User: Which surface of the bacterial small ribosomal subunit protein bS16 does this nanobody cover?

Target: MAVKIRLQQTGSRNRRTYRVVVMDESKRRDGAVIEYVGFVNPLVKPQQVKIDKERMAYWKSKGALPTPGVAKLLG

Starting nanobody: QVQLQESGGGLVQAGGSLRLSCAASRSIDNFDTMNWYRQPPGMQRELVATIAIIDYTDYADSVKGRFTISRDRARNTVYLQMNSLKPEDTGVYYCNARLPPTEYYGIRQYWGQGTQVTVSS

Structure prediction before any mutation:
């Protein structure tokens, strides 16, 4: 299974923010995003983190693997 | 701001089929997922089927092989084809749509009013 939960960079060059995405990493193109489950703005204190915990739990129950960056956000 | 309207529910004998429709009041291209939930009598609402951005679909174990979720982007409509219906499929079926989280909005989701499905022996 190649489904992962990872950070996807968004925002502008000087204002980088991130989406938390579920994606099929067997696909080489960015068109492989399955679902957006969060938003992260690290530029503010405390950092802005919005996670759809219900959908995150659902995907983890299906075997999706959080990357280290996402795992840190989940605590 | 988004309205979802289900149709296609009704009374059907076990072994029969129904096709549910969920029409959205705006383009479904911007939704993160569209989902069907059901609430059996006296029980909690449960997820039945999901269709996600790349037409990735998934189902509850109890309906795999019998139910198929699909969508028609041109008609802003999501369908649930329900075959080989069983009495335990009885419940109110709800359409659900989720929007991507953004800088300004967290989790946003929209629900239809529900359509009754009753499967008799």
């Amino acid at each position: 299974m190649a489904v992962k939960i990872r950070l996807q960079q968004t925002g502008s060059r000087n204002r980088r923010t991130y989406r938390v995405v579920v994606m099929d990493e067997s696909k080489r193109r960015d068109g492989a995003v399955i679902e957006y489950v969060g938003f992260v703005n690290p530029l503010v204190k405390p950092q802005q983190v919005k996670i759809d915990k219900e959908r995150m739990a659902y995907w983890k129950s299906k075997g999706a693997l959080p990357t280290p960056g996402v795992a840190k956000l989940l605590g | 701001q988004v309205q979802l309207q289900e149709s296609g529910g009704g009374l059907v004998q076990a072994g029969g089929s129904l096709r549910l429709s969920c029409a959205a009041s705006r383009s479904i291209d911007n939704f993160d997922t569209m989902n069907w939930y059901r609430q059996p009598p006296g029980m909690q609402r449960e997820l039945v089927a999901t269709i996600a951005i790349i037409d990735y679909t998934d189902y509850a174990d109890s309906v795999k092989g019998r139910f198929t979720i699909s969508r028609d982007r041109a008609r802003n409509t999501v369908y649930l084809q329900m075959n080989s219906l069983k009495p335990e499929d009885t419940g109110v079926y709800y359409c659900n749509a989720r929007l991507p989280p953004t800088e300004y909005y967290g989790i946003r989701q929209y629900w239809g009013q529900g359509t009754q499905v009753t499967v008799s022996s």

Model: It covers the target's strands around Ile34 to Phe39 and Lys50, and the helix running through Arg55, Tyr58 and Lys62. Numbering is sequential along each chain, not by an antibody scheme. Every structure and outcome here is computed, and none is measured.

User: If R98S is made in the binder's CDR3, does binding suffer?

Model: Yes, it is predicted to suffer. Arg98 forms salt bridges with target Asp52 and Glu54, whereas serine only grazes Asp52. This acidic patch probably needs a long, positive side chain.

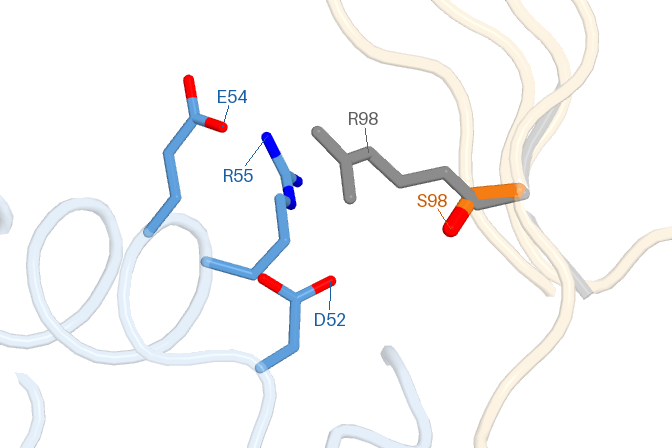
R98S beside target Asp52, Glu54 and Arg55, with the old side chain gray, the new one orange and target residues blue. Here and below, any dashes link polar atoms that lie close in one sampled model; the text follows the consensus of the predictions, so the two can differ.

User: Does T50E, in CDR2, bind less or more avidly than the parent sequence?

Model: Less avidly, in the model. Thr50 hardly touches the helix. Glutamate pairs with target Arg55 but sits near acidic Glu35, and binder Leu47 and Asp58 stop packing against target Tyr58. Those costs may outweigh the salt bridge.

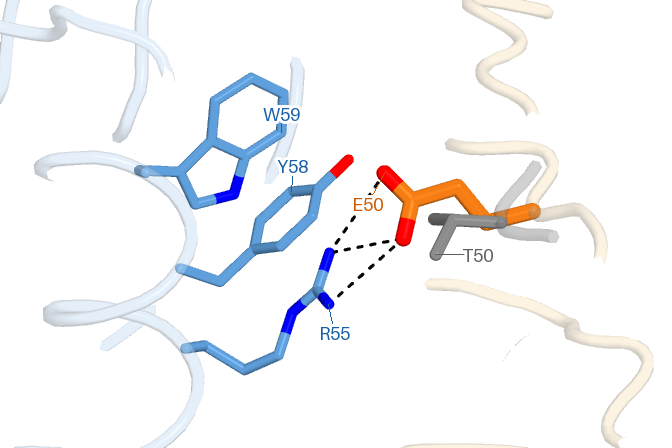
T50E with target Arg55, Tyr58 and Trp59.

User: Do Y59T in CDR2 and P101N, T102D and Y104E in CDR3 together reduce affinity?

Model: Yes, predicted affinity falls. Binder Thr59 gains a backbone hydrogen bond to target Lys62, but position 101 leaves target Tyr36 and Gly38, and 102 loses its backbone bond to Lys50. Position 104 stays peripheral. No single mutation can be blamed.

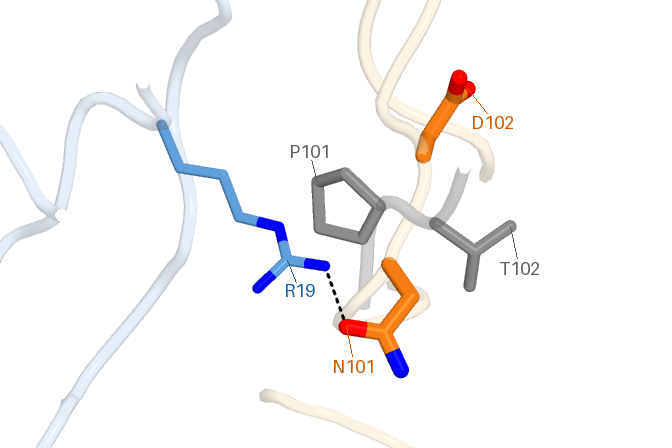
P101N and T102D near target Arg19, with the old binder laid onto the new pose.

User: Would Y105M, in CDR3, bind less well than the parent sequence?

Model: No, it is expected to bind about as well. Tyrosine and methionine both just brush target Lys50, so the parent sequence stays.

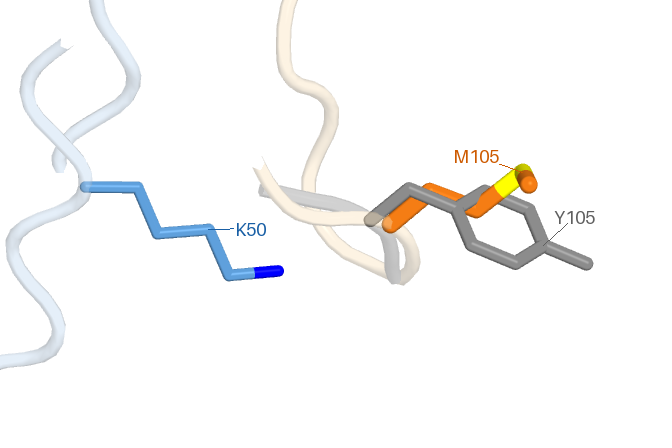
Y105M beside target Lys50.

User: Relative to the parent sequence, is A52S in CDR2 tighter or looser?

Model: Neither, as modelled. Serine keeps alanine's packing on target Ile34 and hydrogen-bonds to its backbone, but binder Ile53 loses its contacts with Ile34 and Tyr36. The changes may cancel.

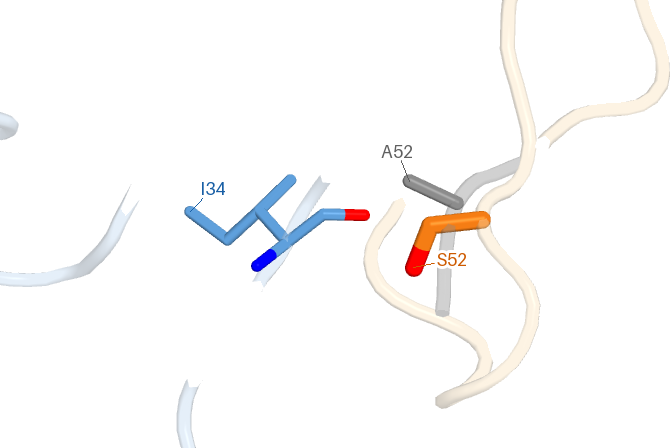
A52S beside target Ile34.

User: Would T102V strengthen the grip?

Model: No, predicted binding stays roughly level. Both residues bond to target Lys50 through their backbone, so threonine's hydroxyl looks dispensable.

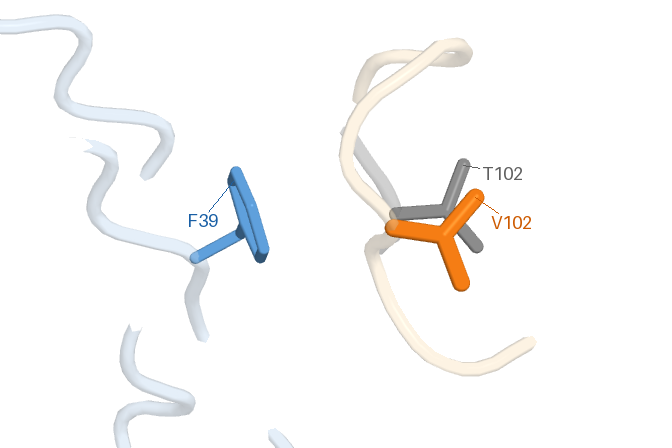
T102V near target Phe39.

User: If I54V is made in CDR2, does binding suffer?

Model: No, it is predicted to hold steady. Isoleucine packs against target Ile34, while the shorter valine only skims Ala32 and Val33, suggesting that this packing adds little.

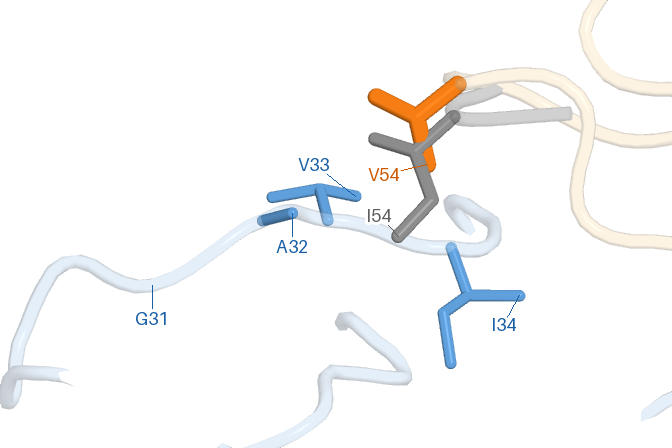
I54V with target Gly31, Ala32, Val33 and Ile34.

User: Does P101E bind less or more avidly?

Model: Less avidly, by prediction. Proline lies against target Tyr36 and Gly38. Glutamate gives up both, and binder Thr102 loses its backbone bond to target Lys50. The compact, rigid ring probably both fits this surface and positions the loop.

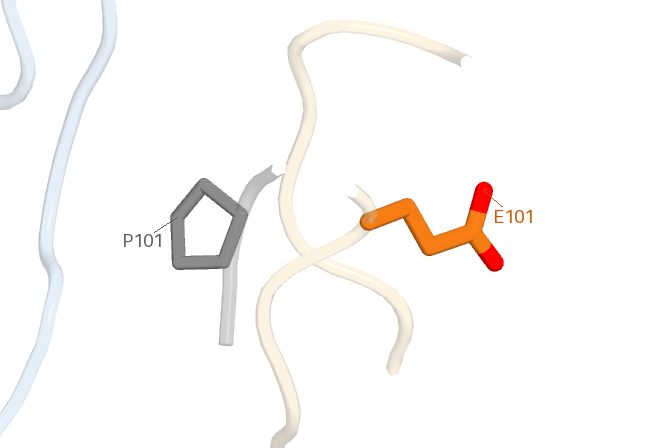
P101E, with the old binder laid onto the new pose and no target residue close enough to draw.

User: Does Y105R reduce affinity?

Model: No, computed affinity rises, and this variant becomes the parent sequence. Where tyrosine grazes target Lys50, arginine makes a backbone hydrogen bond, and binder Pro101 also packs against Lys50. Tyrosine makes the same bond in the R98S and T50E variants, however, so it does not fully explain the gain.

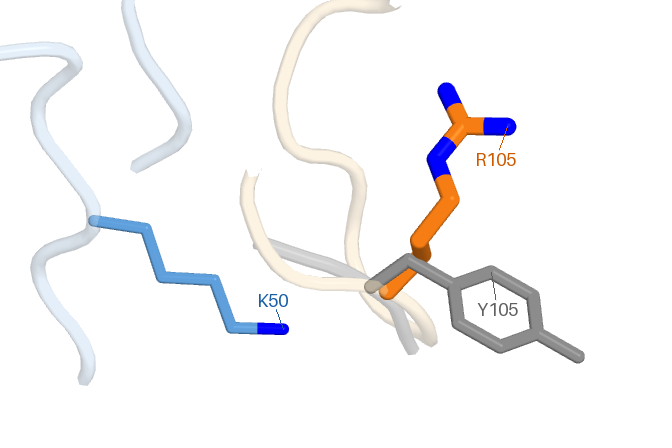
Y105R beside target Lys50.

User: Would I54A bind less well than this parent sequence?

Model: No, it is predicted to bind better and is carried forward. Ile54 now rests on target Ala32, while alanine makes no stable contact. Binder Thr33 gains a hydrogen bond to target Glu35, and binder Asp32 moves away from that like charge, though it loses its bond to Tyr36. Any benefit seems indirect.

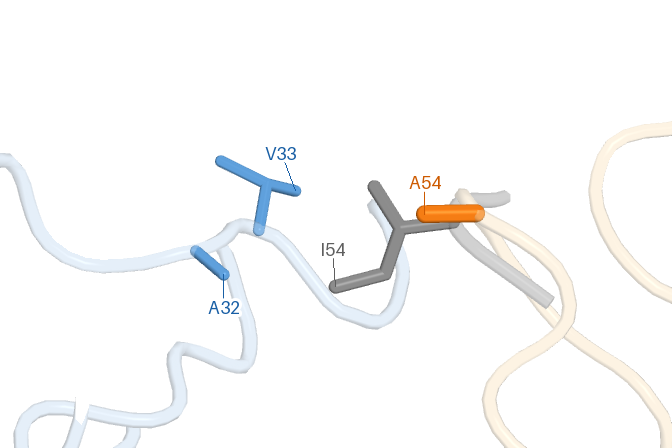
I54A near target Ala32 and Val33.

User: Is A52V tighter or looser than the parent sequence?

Model: Neither, in the prediction. Valine extends the packing from target Ile34 to Glu35, but binder Ile53 loses target Val33 while gaining Glu35, and binder Asp58 stops packing on Lys62. Alanine stays.

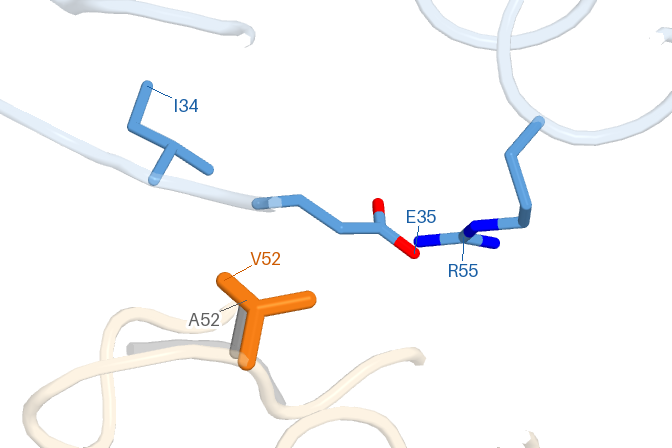
A52V with target Ile34, Glu35 and Arg55.

User: Would D32T and T33S in CDR1, A52T in CDR2 and I107A in CDR3 strengthen the grip?

Model: Yes, predicted binding strengthens, and all four join the parent sequence. Unlike the nearly detached Asp32, Thr32 packs against target Glu35 and bonds to the backbone of Tyr36. Ser33 gives up the bond to Glu35. Thr52 keeps the Ile34 packing, adds Glu35 and bonds to Ile34's backbone, while Ala107 still touches target Asp52. Binder Asn35 also gains a bond to target Arg55. Small, neutral hydroxyl side chains plausibly suit this strand, but no mutation can take the credit alone.

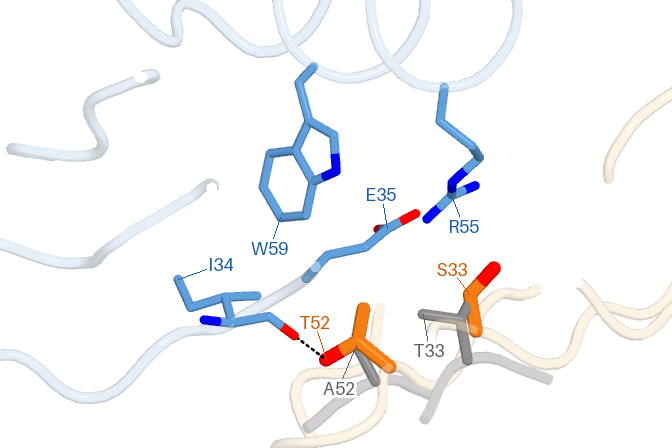
A52T and T33S with target Ile34, Glu35, Arg55 and Trp59.

User: If S33Y, T52V, I53M and A54F are made together, does binding suffer?

Model: Yes, it is predicted to suffer greatly. Tyr33 adds packing on target Glu35 and Arg55, Met53 keeps Tyr36 and gains a backbone bond to Ile34, and Phe54 shifts from Ile34 to Val33. But binder positions 32, 35 and 52 all lose hydrogen bonds. Added bulk may disturb the fit, though the individual effects cannot be separated.

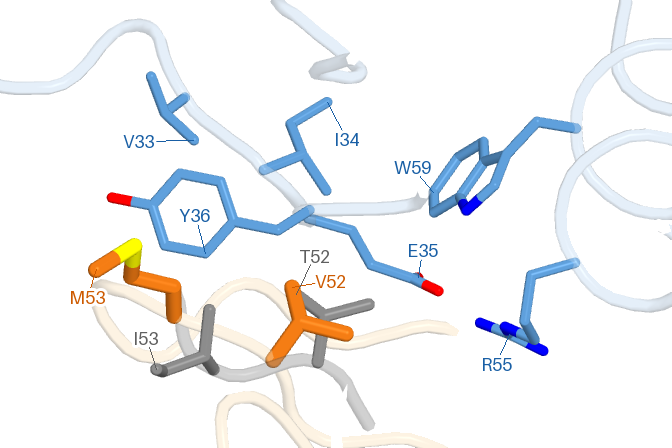
T52V and I53M with target Val33 to Tyr36, Arg55 and Trp59.

User: Does T50Y bind less or more avidly?

Model: Less avidly, as computed. Thr50 now hydrogen-bonds to target Arg55 and packs on Tyr58. Tyrosine bonds to Tyr58 instead and reaches Trp59, while binder Asn35, Leu47 and Asp58 each lose a helix contact. Like glutamate, it may be too large for its neighbours.

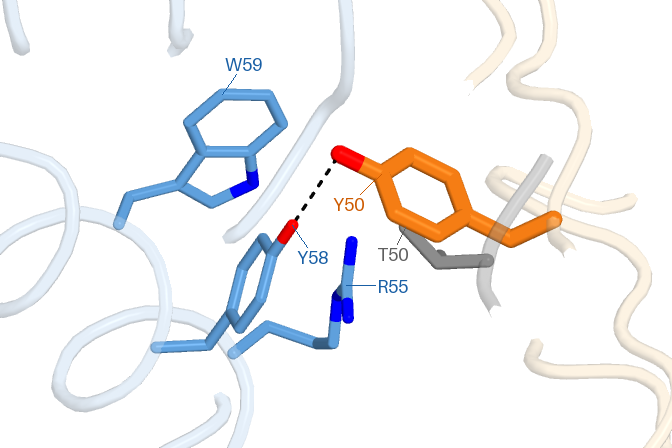
T50Y with target Arg55, Tyr58 and Trp59.

User: Does R105H reduce affinity?

Model: No, predicted affinity seems steady. Arginine only grazes target Lys50 in this parent sequence, as does histidine. Binder Glu103 loses its salt bridge to target Arg15 without evident cost. Arginine stays.

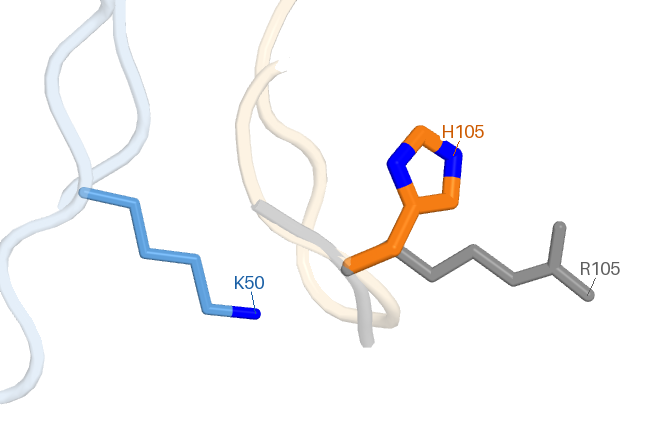
R105H beside target Lys50.

User: Would T102L bind less well?

Model: No, about as well in the model. Leucine, like valine, preserves the backbone bond to target Lys50. Threonine stays.

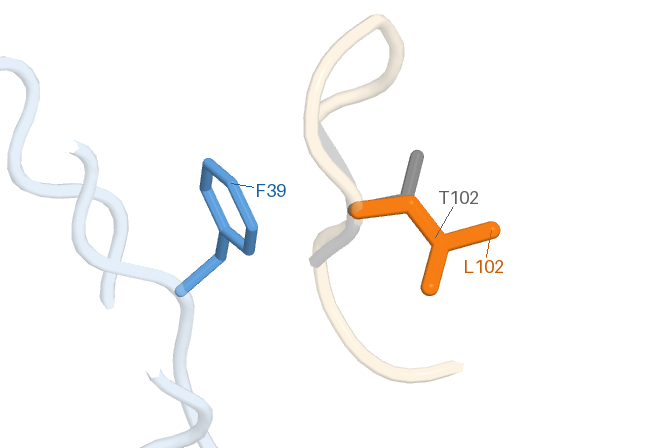
T102L near target Phe39.

User: Is N35Y, in CDR1, tighter or looser than the parent sequence?

Model: Looser, by prediction. Tyrosine keeps asparagine's hydrogen bond to target Arg55 and adds packing, but binder Thr50 loses Arg55 and Tyr58, and Leu47 loses Tyr58. The ring probably crowds them off the helix.

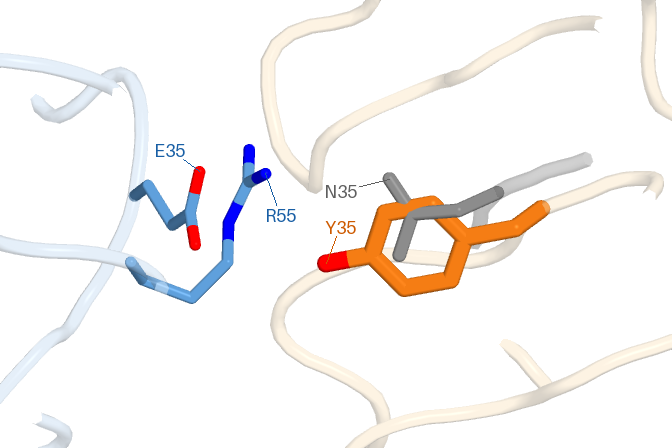
N35Y with target Glu35 and Arg55.

User: Which design is best overall, and what does this target want?

Model: The best carries D32T, T33S, A52T, I54A, Y105R and I107A. It is predicted to bind far better than the start, with a confidently modelled interface.

Final nanobody: QVQLQESGGGLVQAGGSLRLSCAASRSIDNFTSMNWYRQPPGMQRELVATITIADYTDYADSVKGRFTISRDRARNTVYLQMNSLKPEDTGVYYCNARLPPTEYRGARQYWGQGTQVTVSS

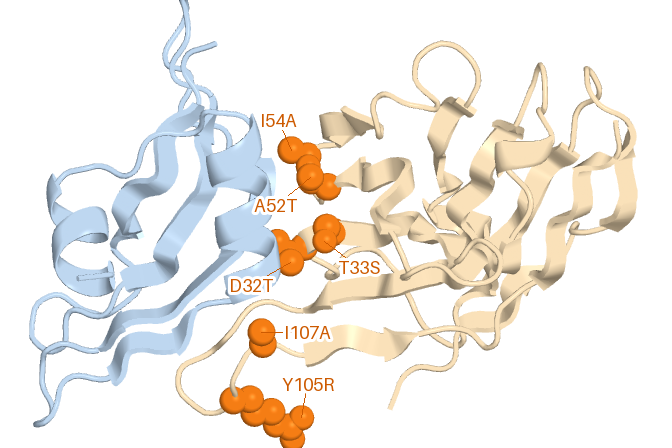
The final complex, with the target pale blue, the binder pale orange and side chains that differ from the start as orange spheres.

In CDR3, the predictions favor a long positive side chain at 98, facing target Asp52 and Glu54, and proline at 101 against the strands. Position 102 bonds to target Lys50 through its backbone and accepts threonine, valine or leucine. At 105, arginine does better than tyrosine, with histidine comparable to arginine.

Along target Ile34 to Tyr36, they favor alanine at binder position 54 and, as part of a combined change, threonines at 32 and 52. Against the helix, they favor small polar residues at binder positions 35 and 50, which bond to target Arg55 and leave room for Leu47 and Asp58 to meet Tyr58.

They disfavor glutamate at 50 or 101, serine at 98, tyrosine at 35 or 50, and enlarging 33, 53 and 54 together with T52V. On this surface, a new contact tends not to pay when neighbouring residues lose theirs.